Side-chain swaps in a nanobody against a bacterial CENP-V/GFA domain-containing protein

The starting design is a nanobody (VHH) modelled with all three CDR loops resting against its target, a bacterial CENP-V/GFA domain-containing protein.

Target sequence: MIVAACHCGSLRLEIDSPPTEITECNCSICRRYGVLWAYYTPDQVRLQAGALTDIYMWDDRSIAFHRCRTCGCVSHWAPVDPGRNRMGINARLMAPEIVAQARVRHLDGANTERYID

Starting nanobody: QVQLVETGGGLVQPGGSLRLSCTASGFNLSYHVMNWVRQAPGKGLEWLSGITKRRGETYYADSVKGRFTISRDNAKNTLYLQMNSLQPDDTAVYFCAKPPSPLYPPPDGIEAFKYWGQGTQVTVSS

Structure prediction before any mutation:
């Protein structure tokens, strides 16, 4: 079990296992957020009870990007469709040694929607 | 709500041409990689062609390269497939498909669609 937390500590995620791969996506929203995504199923992740987030959605509004209401750290994205069994955690909110041990893959989200590597 | 509607199918003689259209609503087509796939009677899905986002680079399966052309009209939010030199084994239901968001890494092979139109029937017969 590992923890991802925002800077102020009010938004905490408990995660079953550390990521082996993390994704750097170059699409317009991901490059502005500067995040590295670790992917999980929702049952592998527990948001602290009572935690408050703000949400951003754009275009087809299929994905909700969550951020800490207090300090603004982007914590995760979740699908709007509850039938999608997948979510993304901002791995930069994990301990740095966890991130250092994961393979970084580069996704061309800006154009091809395929991994470069 | 996201929708894709394919039109333009029909009956055509061998060597003939058709242009298929796929009108998108609920999203901006140019923000996504878009694809054409087909399903012949009793067969699985076959990927035919794709077009990338900003650069609009086009890709084709070997079976259709040189005969089919993918394009889009961003003002009409519409994807096209121009099909020339049609032969009887091009007979199939043709679909346009939007893959999952790039934040969802797809499984290997043809992805189960995120969004898939009803399809349009193309029949090539003398």
């Amino acid at each position: 079990m590992i923890v991802a937390a925002c800077h102020c500590g009010s938004l905490r995620l408990e995660i079953d296992s550390p990521p082996t791969e993390i994704t750097e996506c170059n699409c317009s929203i991901c490059r502005r957020y500067g995040v590295l995504w670790a992917y999980y199923t929702p049952d592998q992740v527990r948001l602290q009870a009572g935690a408050l987030t703000d949400i951003y959605m754009w275009d087809d509004r299929s994905i909700a990007f969550h951020r800490c209401r207090t300090c603004g750290c982007v914590s995760h994205w979740a699908p709007v469709d509850p039938g999608r069994n997948r979510m993304g955690i901002n791995a930069r909110l994990m301990a740095p040694e966890i991130v250092a041990q994961a393979r970084v893959r580069h996704l061309d989200g800006a154009n091809t929607e395929r991994y470069i590597d | 709500q996201v929708q894709l509607v394919e039109t333009g199918g029909g009956l055509v003689q061998p060597g003939g041409s058709l242009r298929l259209s796929c009108t998108a609503s609920g999203f901006n087509l140019s923000y996504h990689v878009m694809n054409w796939v087909r399903q012949a009677p009793g067969k699985g899905l076959e990927w035919l062609s794709g077009i990338t986002k900003r650069r609009g680079e086009t890709y084709y399966a070997d079976s259709v390269k040189g005969r089919f052309t993918i394009s889009r009209d961003n003002a009409k939010n519409t994807l096209y497939l121009q099909m020339n030199s049609l032969q009887p084994d091009d007979t199939a239901v043709y679909f346009c498909a939007k893959p999952p968001s790039p934040l969802y890494p797809p499984p290997d092979g043809i992805e189960a669609f995120k969004y898939w139109g009803q399809g349009t029937q193309v029949t090539v017969s003398s």

Residues are numbered sequentially along each chain, not by an antibody scheme. CDR1 lies along target W58, D59 and D60, while CDR2 gathers around target N111. In CDR3, binder K98 forms a salt bridge with target D60, and binder L103 sits in a hydrophobic patch made of target C30, W37, I63, F65 and W77.

All structures and binding effects here are computed rather than measured. Each variant carries swaps in the binder and is compared with the parent sequence, meaning the best design up to that point.

1. What does Y31T+K53V do, given that binder Y31 rests on target W58 and D59, and binder K53 hydrogen-bonds to target G109 and N111 and pairs with E113? The combination is expected to hurt. No reliable pose emerges, so contacts cannot explain the result, though the swaps remove both an aromatic ring and a charge.

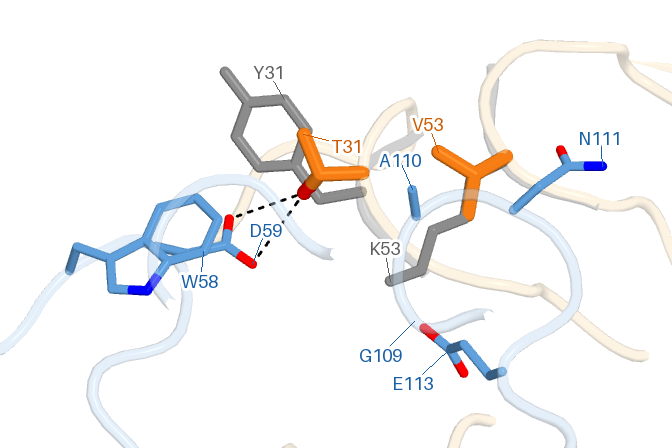
Y31T+K53V beside target W58, D59, N111 and E113, with old side chains in gray, new ones in orange and target residues in blue. These views use one predicted model apiece and draw its polar contacts as dashes; a bond that most other predictions lack is treated as absent in the text.

2. Binder Y31 touches target W58 and D59, and binder Y104 touches target I63, W77, P79, R84 and R86. How does Y31F+Y104F fare? Little change is expected, and the parent sequence stays. Both phenylalanines keep the same neighbors, suggesting that the rings matter more than the hydroxyls.

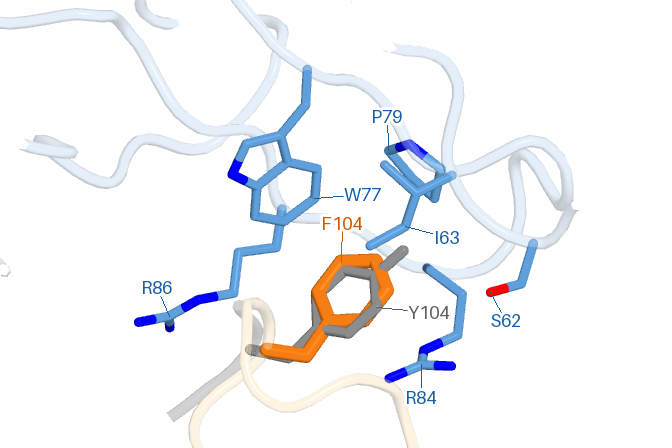
Y104F among target I63, W77, P79, R84 and R86.

3. What follows from R54F+R55N, which replaces binder arginines whose backbones hydrogen-bond to target N111, with R55 also lying against it? This variant is expected to hurt binding. It cannot be placed on the target with confidence, which leaves both the cause and the responsible swap unknown.

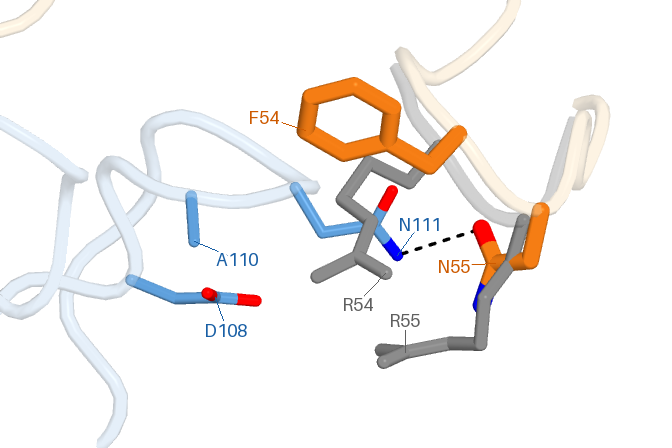
R54F+R55N near target D108, A110 and N111.

4. Binder F27 leans on target D60, near where binder Y31 meets target W58 and D59. What is the effect of F27M+Y31G? These swaps are expected to hurt, and the pose is again uncertain. Removing aromatic rings may leave CDR1 with less surface against the target loop, and glycine may also loosen its backbone.

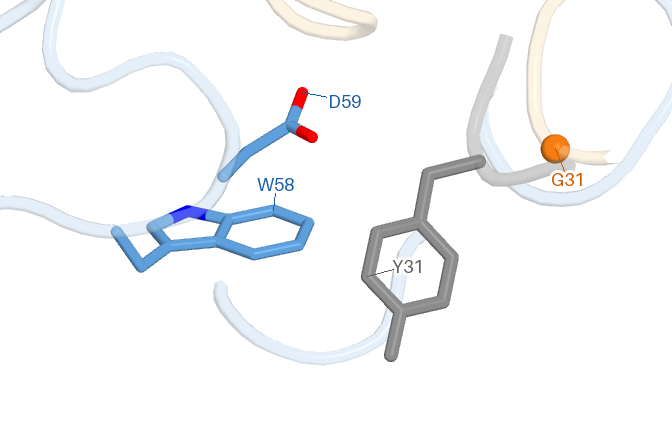
Y31G next to target W58 and D59.

5. How does K53S+K114H compare, when binder K53 spans target G109, A110, N111 and E113, and binder K114 only grazes target R84? It is expected to help, and it becomes the parent sequence. Binder S53 gives up the salt bridge to target E113 but hydrogen-bonds to the backbone of A110 and N111. Binder H114 lies against target R84 and hydrogen-bonds to it, and the backbone of binder V33 gains a bond to target E113. A small hydroxyl may suit this loop, and histidine may meet arginine more easily than a positive lysine does, but neither swap is tested alone.

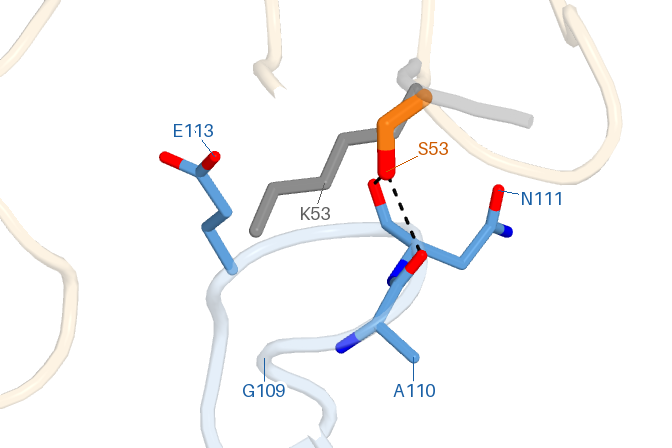
K53S with target G109, A110, N111 and E113.

6. Binder V33 sits against target T112 and E113, and binder L103 occupies the hydrophobic patch. What does V33K+L103V bring? It is expected to hurt badly. Binder K33 loses target T112 and puts a positive charge near target R114, while binder V103 no longer reaches target C25 or W37. Charge repulsion and a less well covered patch could both contribute.

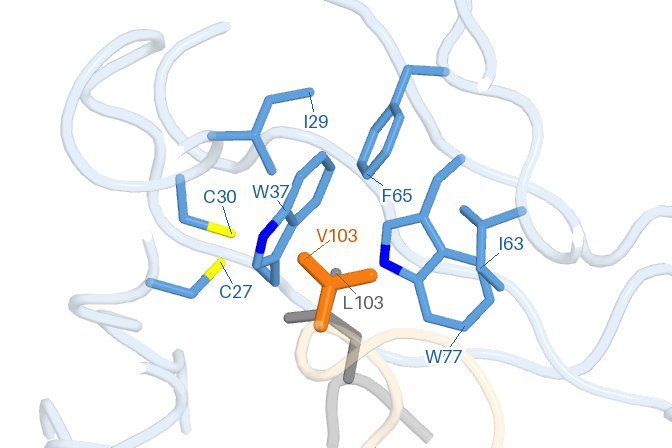
L103V amid target C30, W37, I63, F65 and W77.

7. What about Y31K+V33Y, with binder Y31 now resting on target W58 and binder V33 on target T112 and E113? Binding is expected to suffer greatly. There is no dependable pose to interpret, but the lost ring at position 31 and the added bulk at 33 are both plausible causes.

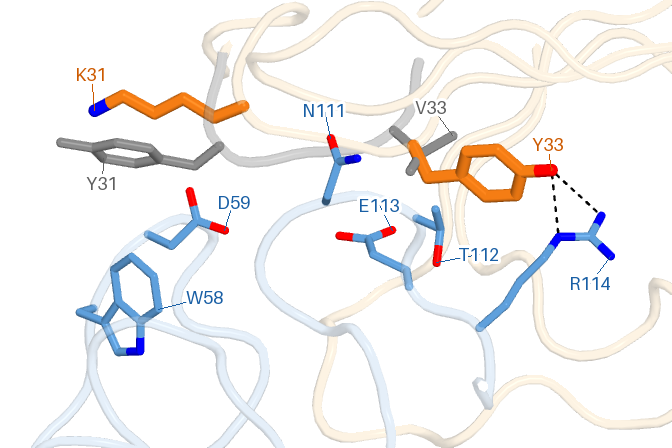
Y31K+V33Y alongside target W58, D59, T112 and E113.

8. Binder P102 touches target G109 and E113, and binder L103 covers the hydrophobic patch and target C25. What happens when they trade places in P102L+L103P? The exchange is expected to help greatly, and both swaps join the parent sequence. Binder L102 keeps its predecessor's partners and adds target C27. Binder P103 lets go of target C25 but holds the patch, including W37, and the backbone hydrogen bond to target Y39. Binder S101 leaves target I63 and hydrogen-bonds to D60 and S62. The relocated proline may fix CDR3 in a shape that positions its neighbors well.

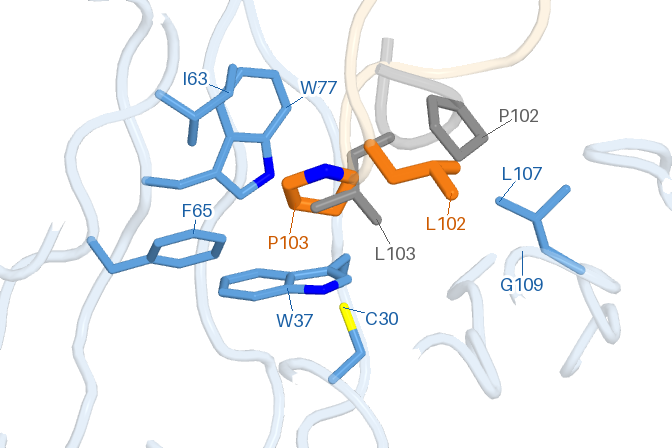
P102L+L103P with target C30, W37, I63, F65, W77 and G109.

9. Does Y104W+P107Y make a difference, when binder Y104 lies against target I63, W77, R84 and R86, and binder P107 has no lasting contact? It is expected neither to help nor to hurt, and is not kept. Binder W104 trades target I63 for P79, and binder Y107 finds no steady partner. Position 104 seems to accept aromatic rings of different sizes.

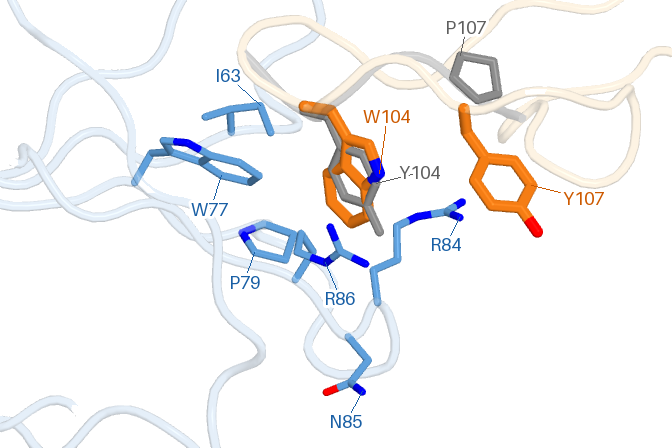
Y104W+P107Y near target I63, W77, P79, R84 and R86.

10. Binder R55 contacts target N111, and binder P103 sits in the hydrophobic patch. Where does R55S+P103I lead? This pair is expected to hurt severely. Binder S55 still hydrogen-bonds to target N111, although binder E57 no longer does. Binder I103 misses target W37, and hydrogen bonds from binder S101 to target S62 and binder H114 to target R84 disappear. Valine also missed W37, so β-branched side chains may fit poorly at 103.

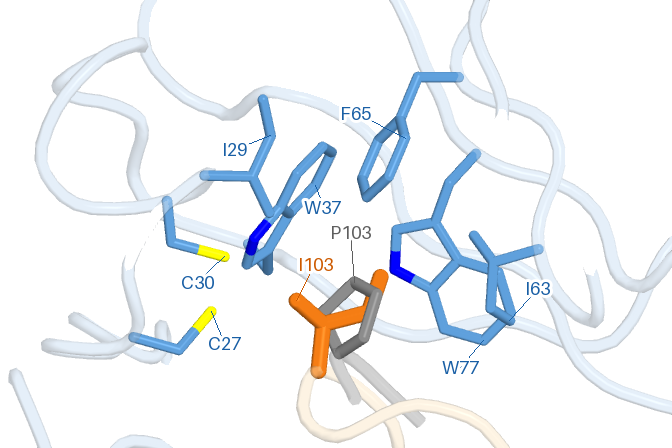
P103I among target C30, W37, I63, F65 and W77.

11. How does Y31H+T52S perform, given that binder Y31 touches target W58 and D59, and binder T52 touches target T112 and hydrogen-bonds to N111? Predicted binding is about level, so the parent sequence stands. Binder H31 keeps both partners and adds a hydrogen bond to target D59, while binder S52 loses target T112 but keeps the bond to N111. A flat ring at 31 and a small hydroxyl at 52 appear sufficient.

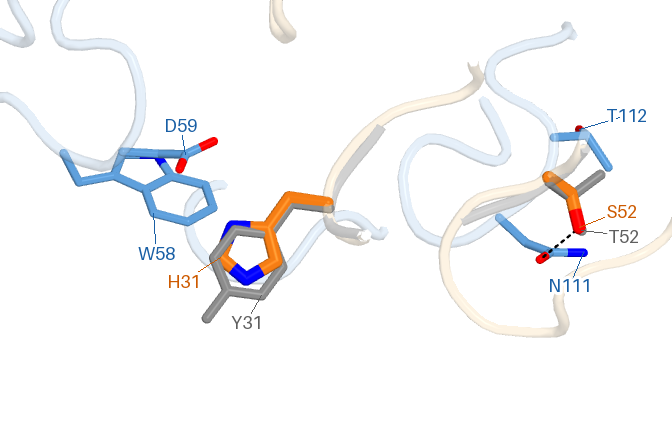
Y31H+T52S beside target W58, D59, N111 and T112.

12. Binder R55 lies on target N111 with a backbone hydrogen bond, and binder Y115 just brushes target S62 and R84. What comes of R55G+Y115V? No real change is expected, and the variant is set aside. Neither new residue holds a steady contact, and binder T52 loses its bond to target N111. New contacts, including binder Y59 with target R114 and binder L102 with target C25, may compensate. The arginine at 55 looks dispensable.

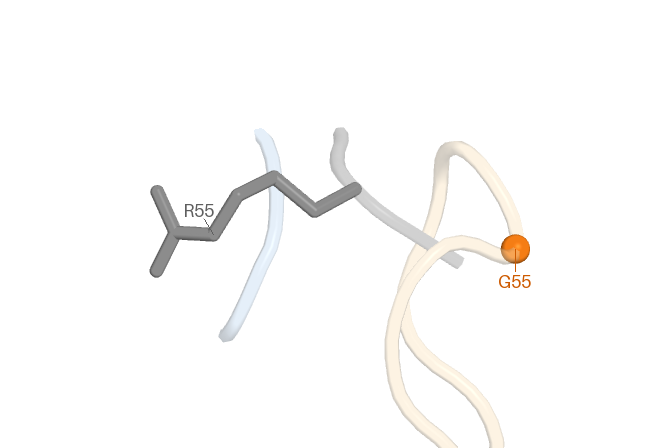
R55G with the old binder laid onto the new pose and no target residue close enough to draw.

13. What is the result of R54V+P106K, where binder R54 bonds through its backbone to target A110 and N111, and binder P106 rests on target L107 and Y115? The swaps are expected to hurt a great deal. Binder V54 keeps target N111 but loses the bond to A110, and binder K106 leaves its hydrophobic partners for target E113. Either an altered CDR2 backbone or the loss of a rigid, nonpolar proline could be responsible.

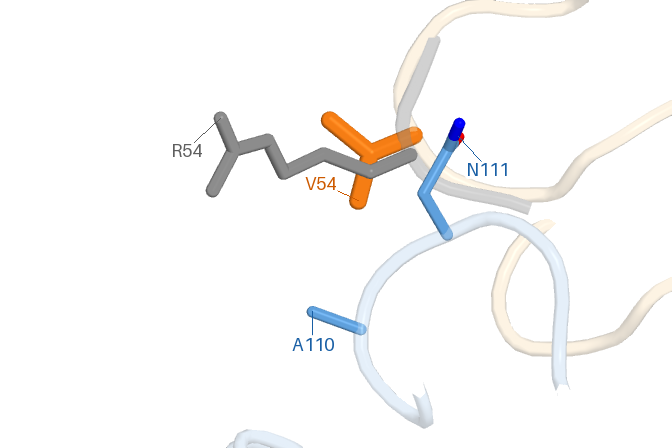
R54V next to target A110 and N111.

14. The backbone of binder N28 hydrogen-bonds to target D59, and binder P103 holds the hydrophobic patch. How does N28F+P103L turn out? It is expected to hurt sharply. Binder F28 and L103 keep the same partners, so their direct contacts do not explain it. Nearby, binder S101 loses its bond to target S62, binder L102 leaves target C27, and binder Y31 leaves target D59. This fits a loop-shaping role for P103, though F28 may share the blame.

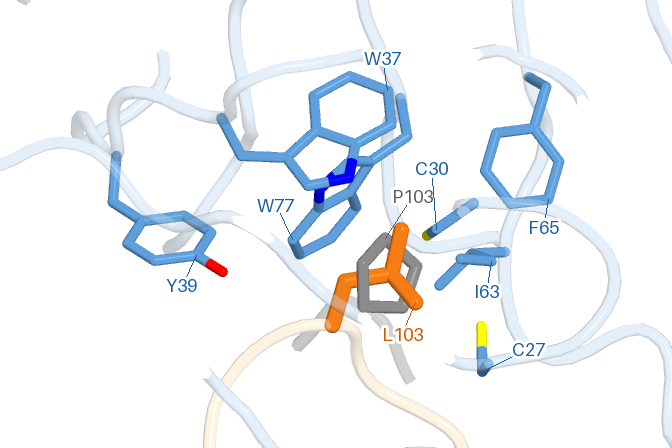
P103L amid target C27, C30, W37, Y39, I63, F65 and W77.

15. What does V33Y+Y115R change, when binder V33 fits against target T112 and E113, and binder Y115 hardly reaches target S62 and R84? Together they are expected to hurt. Binder Y33 still touches target E113 but loses the backbone bond to it and the contact with T112, and binder S53 loses its hydrogen bonds to target N111. Binder R115 has no steady partner. The likelier cause is a large ring at 33 displacing the target loop from CDR2.

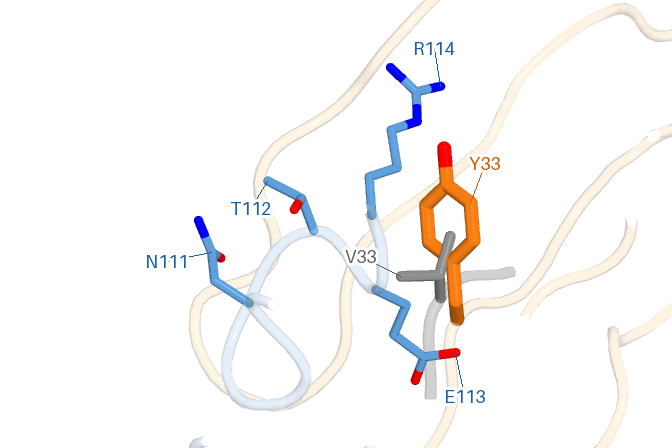
V33Y with target N111, T112, E113 and R114.

16. Binder T52 meets target N111 and T112, and binder L102 meets target C27, G109 and E113. What should one expect of T52W+L102Y? This variant is expected to hurt substantially. Binder W52 keeps its neighbors, but positions 52 and 57 stop hydrogen-bonding to target N111. Binder Y102 shifts to target S62, I63, W77, P79 and R84, and binder S101 loses its side-chain bonds to target D60 and S62. Both rings may be too large for the original arrangement.

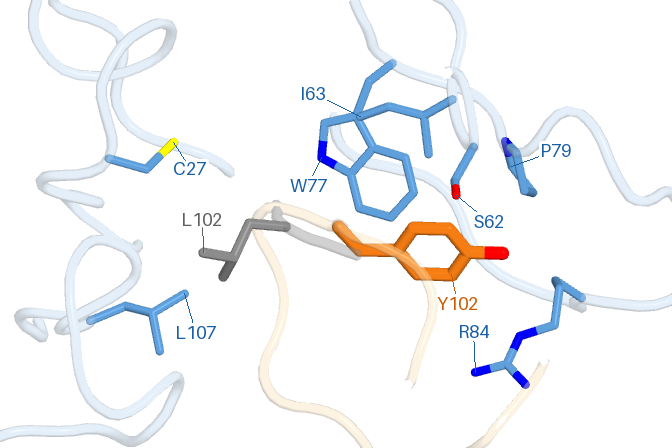
L102Y near target C27, S62, I63, W77, P79 and R84.

17. How does N28K+Y104E do, with the backbone of binder N28 bonded to target D59, and binder Y104 against target I63, W77, R84 and R86? The pair is expected to hurt. Binder K28 keeps the backbone bond. Binder E104 forms a salt bridge with target R86 and touches Y39 but leaves I63, W77 and R84, while binder S101 loses its bonds to target D60 and S62. The new charge pair apparently cannot make up for the lost ring.

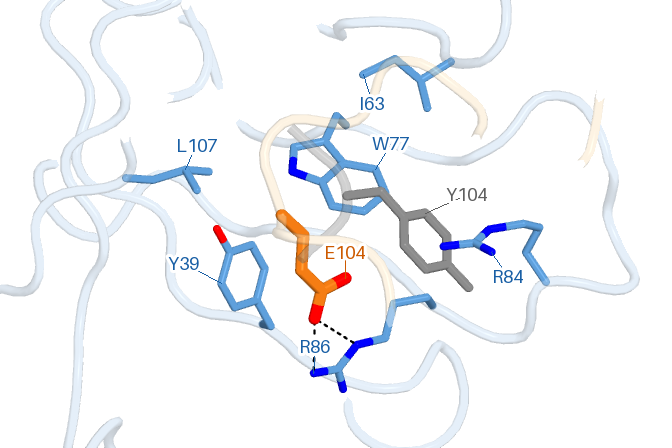
Y104E among target Y39, I63, W77, R84 and R86.

The best design overall is variant 8, which carries K53S+P102L+L103P+K114H. It has a confidently modelled interface and is predicted to bind far better than the start.

Its sequence: QVQLVETGGGLVQPGGSLRLSCTASGFNLSYHVMNWVRQAPGKGLEWLSGITSRRGETYYADSVKGRFTISRDNAKNTLYLQMNSLQPDDTAVYFCAKPPSLPYPPPDGIEAFHYWGQGTQVTVSS

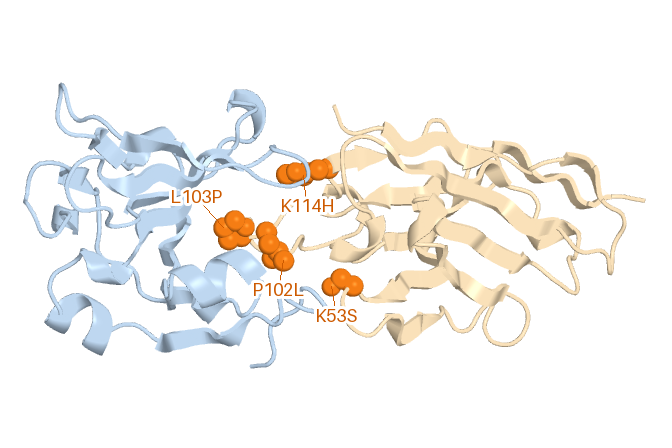
The whole final complex, with the target pale blue, the binder pale orange and side chains that differ from the start as orange spheres.

The predictions favor a binder whose CDR3 covers the target's hydrophobic patch while CDR1 and CDR2 hold the flanking loops. Because the swaps come in pairs, preferences at single positions are inferences. In CDR3, the favored arrangement has proline at 103 against target W37 and its neighbors, leucine at 102 reaching target C27, and serine at 101 bonding to target D60 and S62. An aromatic ring at 104, proline at 106 and histidine at 114 extend that surface, and binder K98 pairs with target D60.

In CDR2, the predictions favor small hydroxyl side chains at 52 and 53 for hydrogen bonding around target N111, with arginine retained at 54 and more freedom at 55. In CDR1, they favor a ring at 31 against target W58 and a compact valine at 33. They argue against bulk or positive charge at 33, large rings at 52 and 102, β-branched residues at 103, and charged replacements at 104 or 106.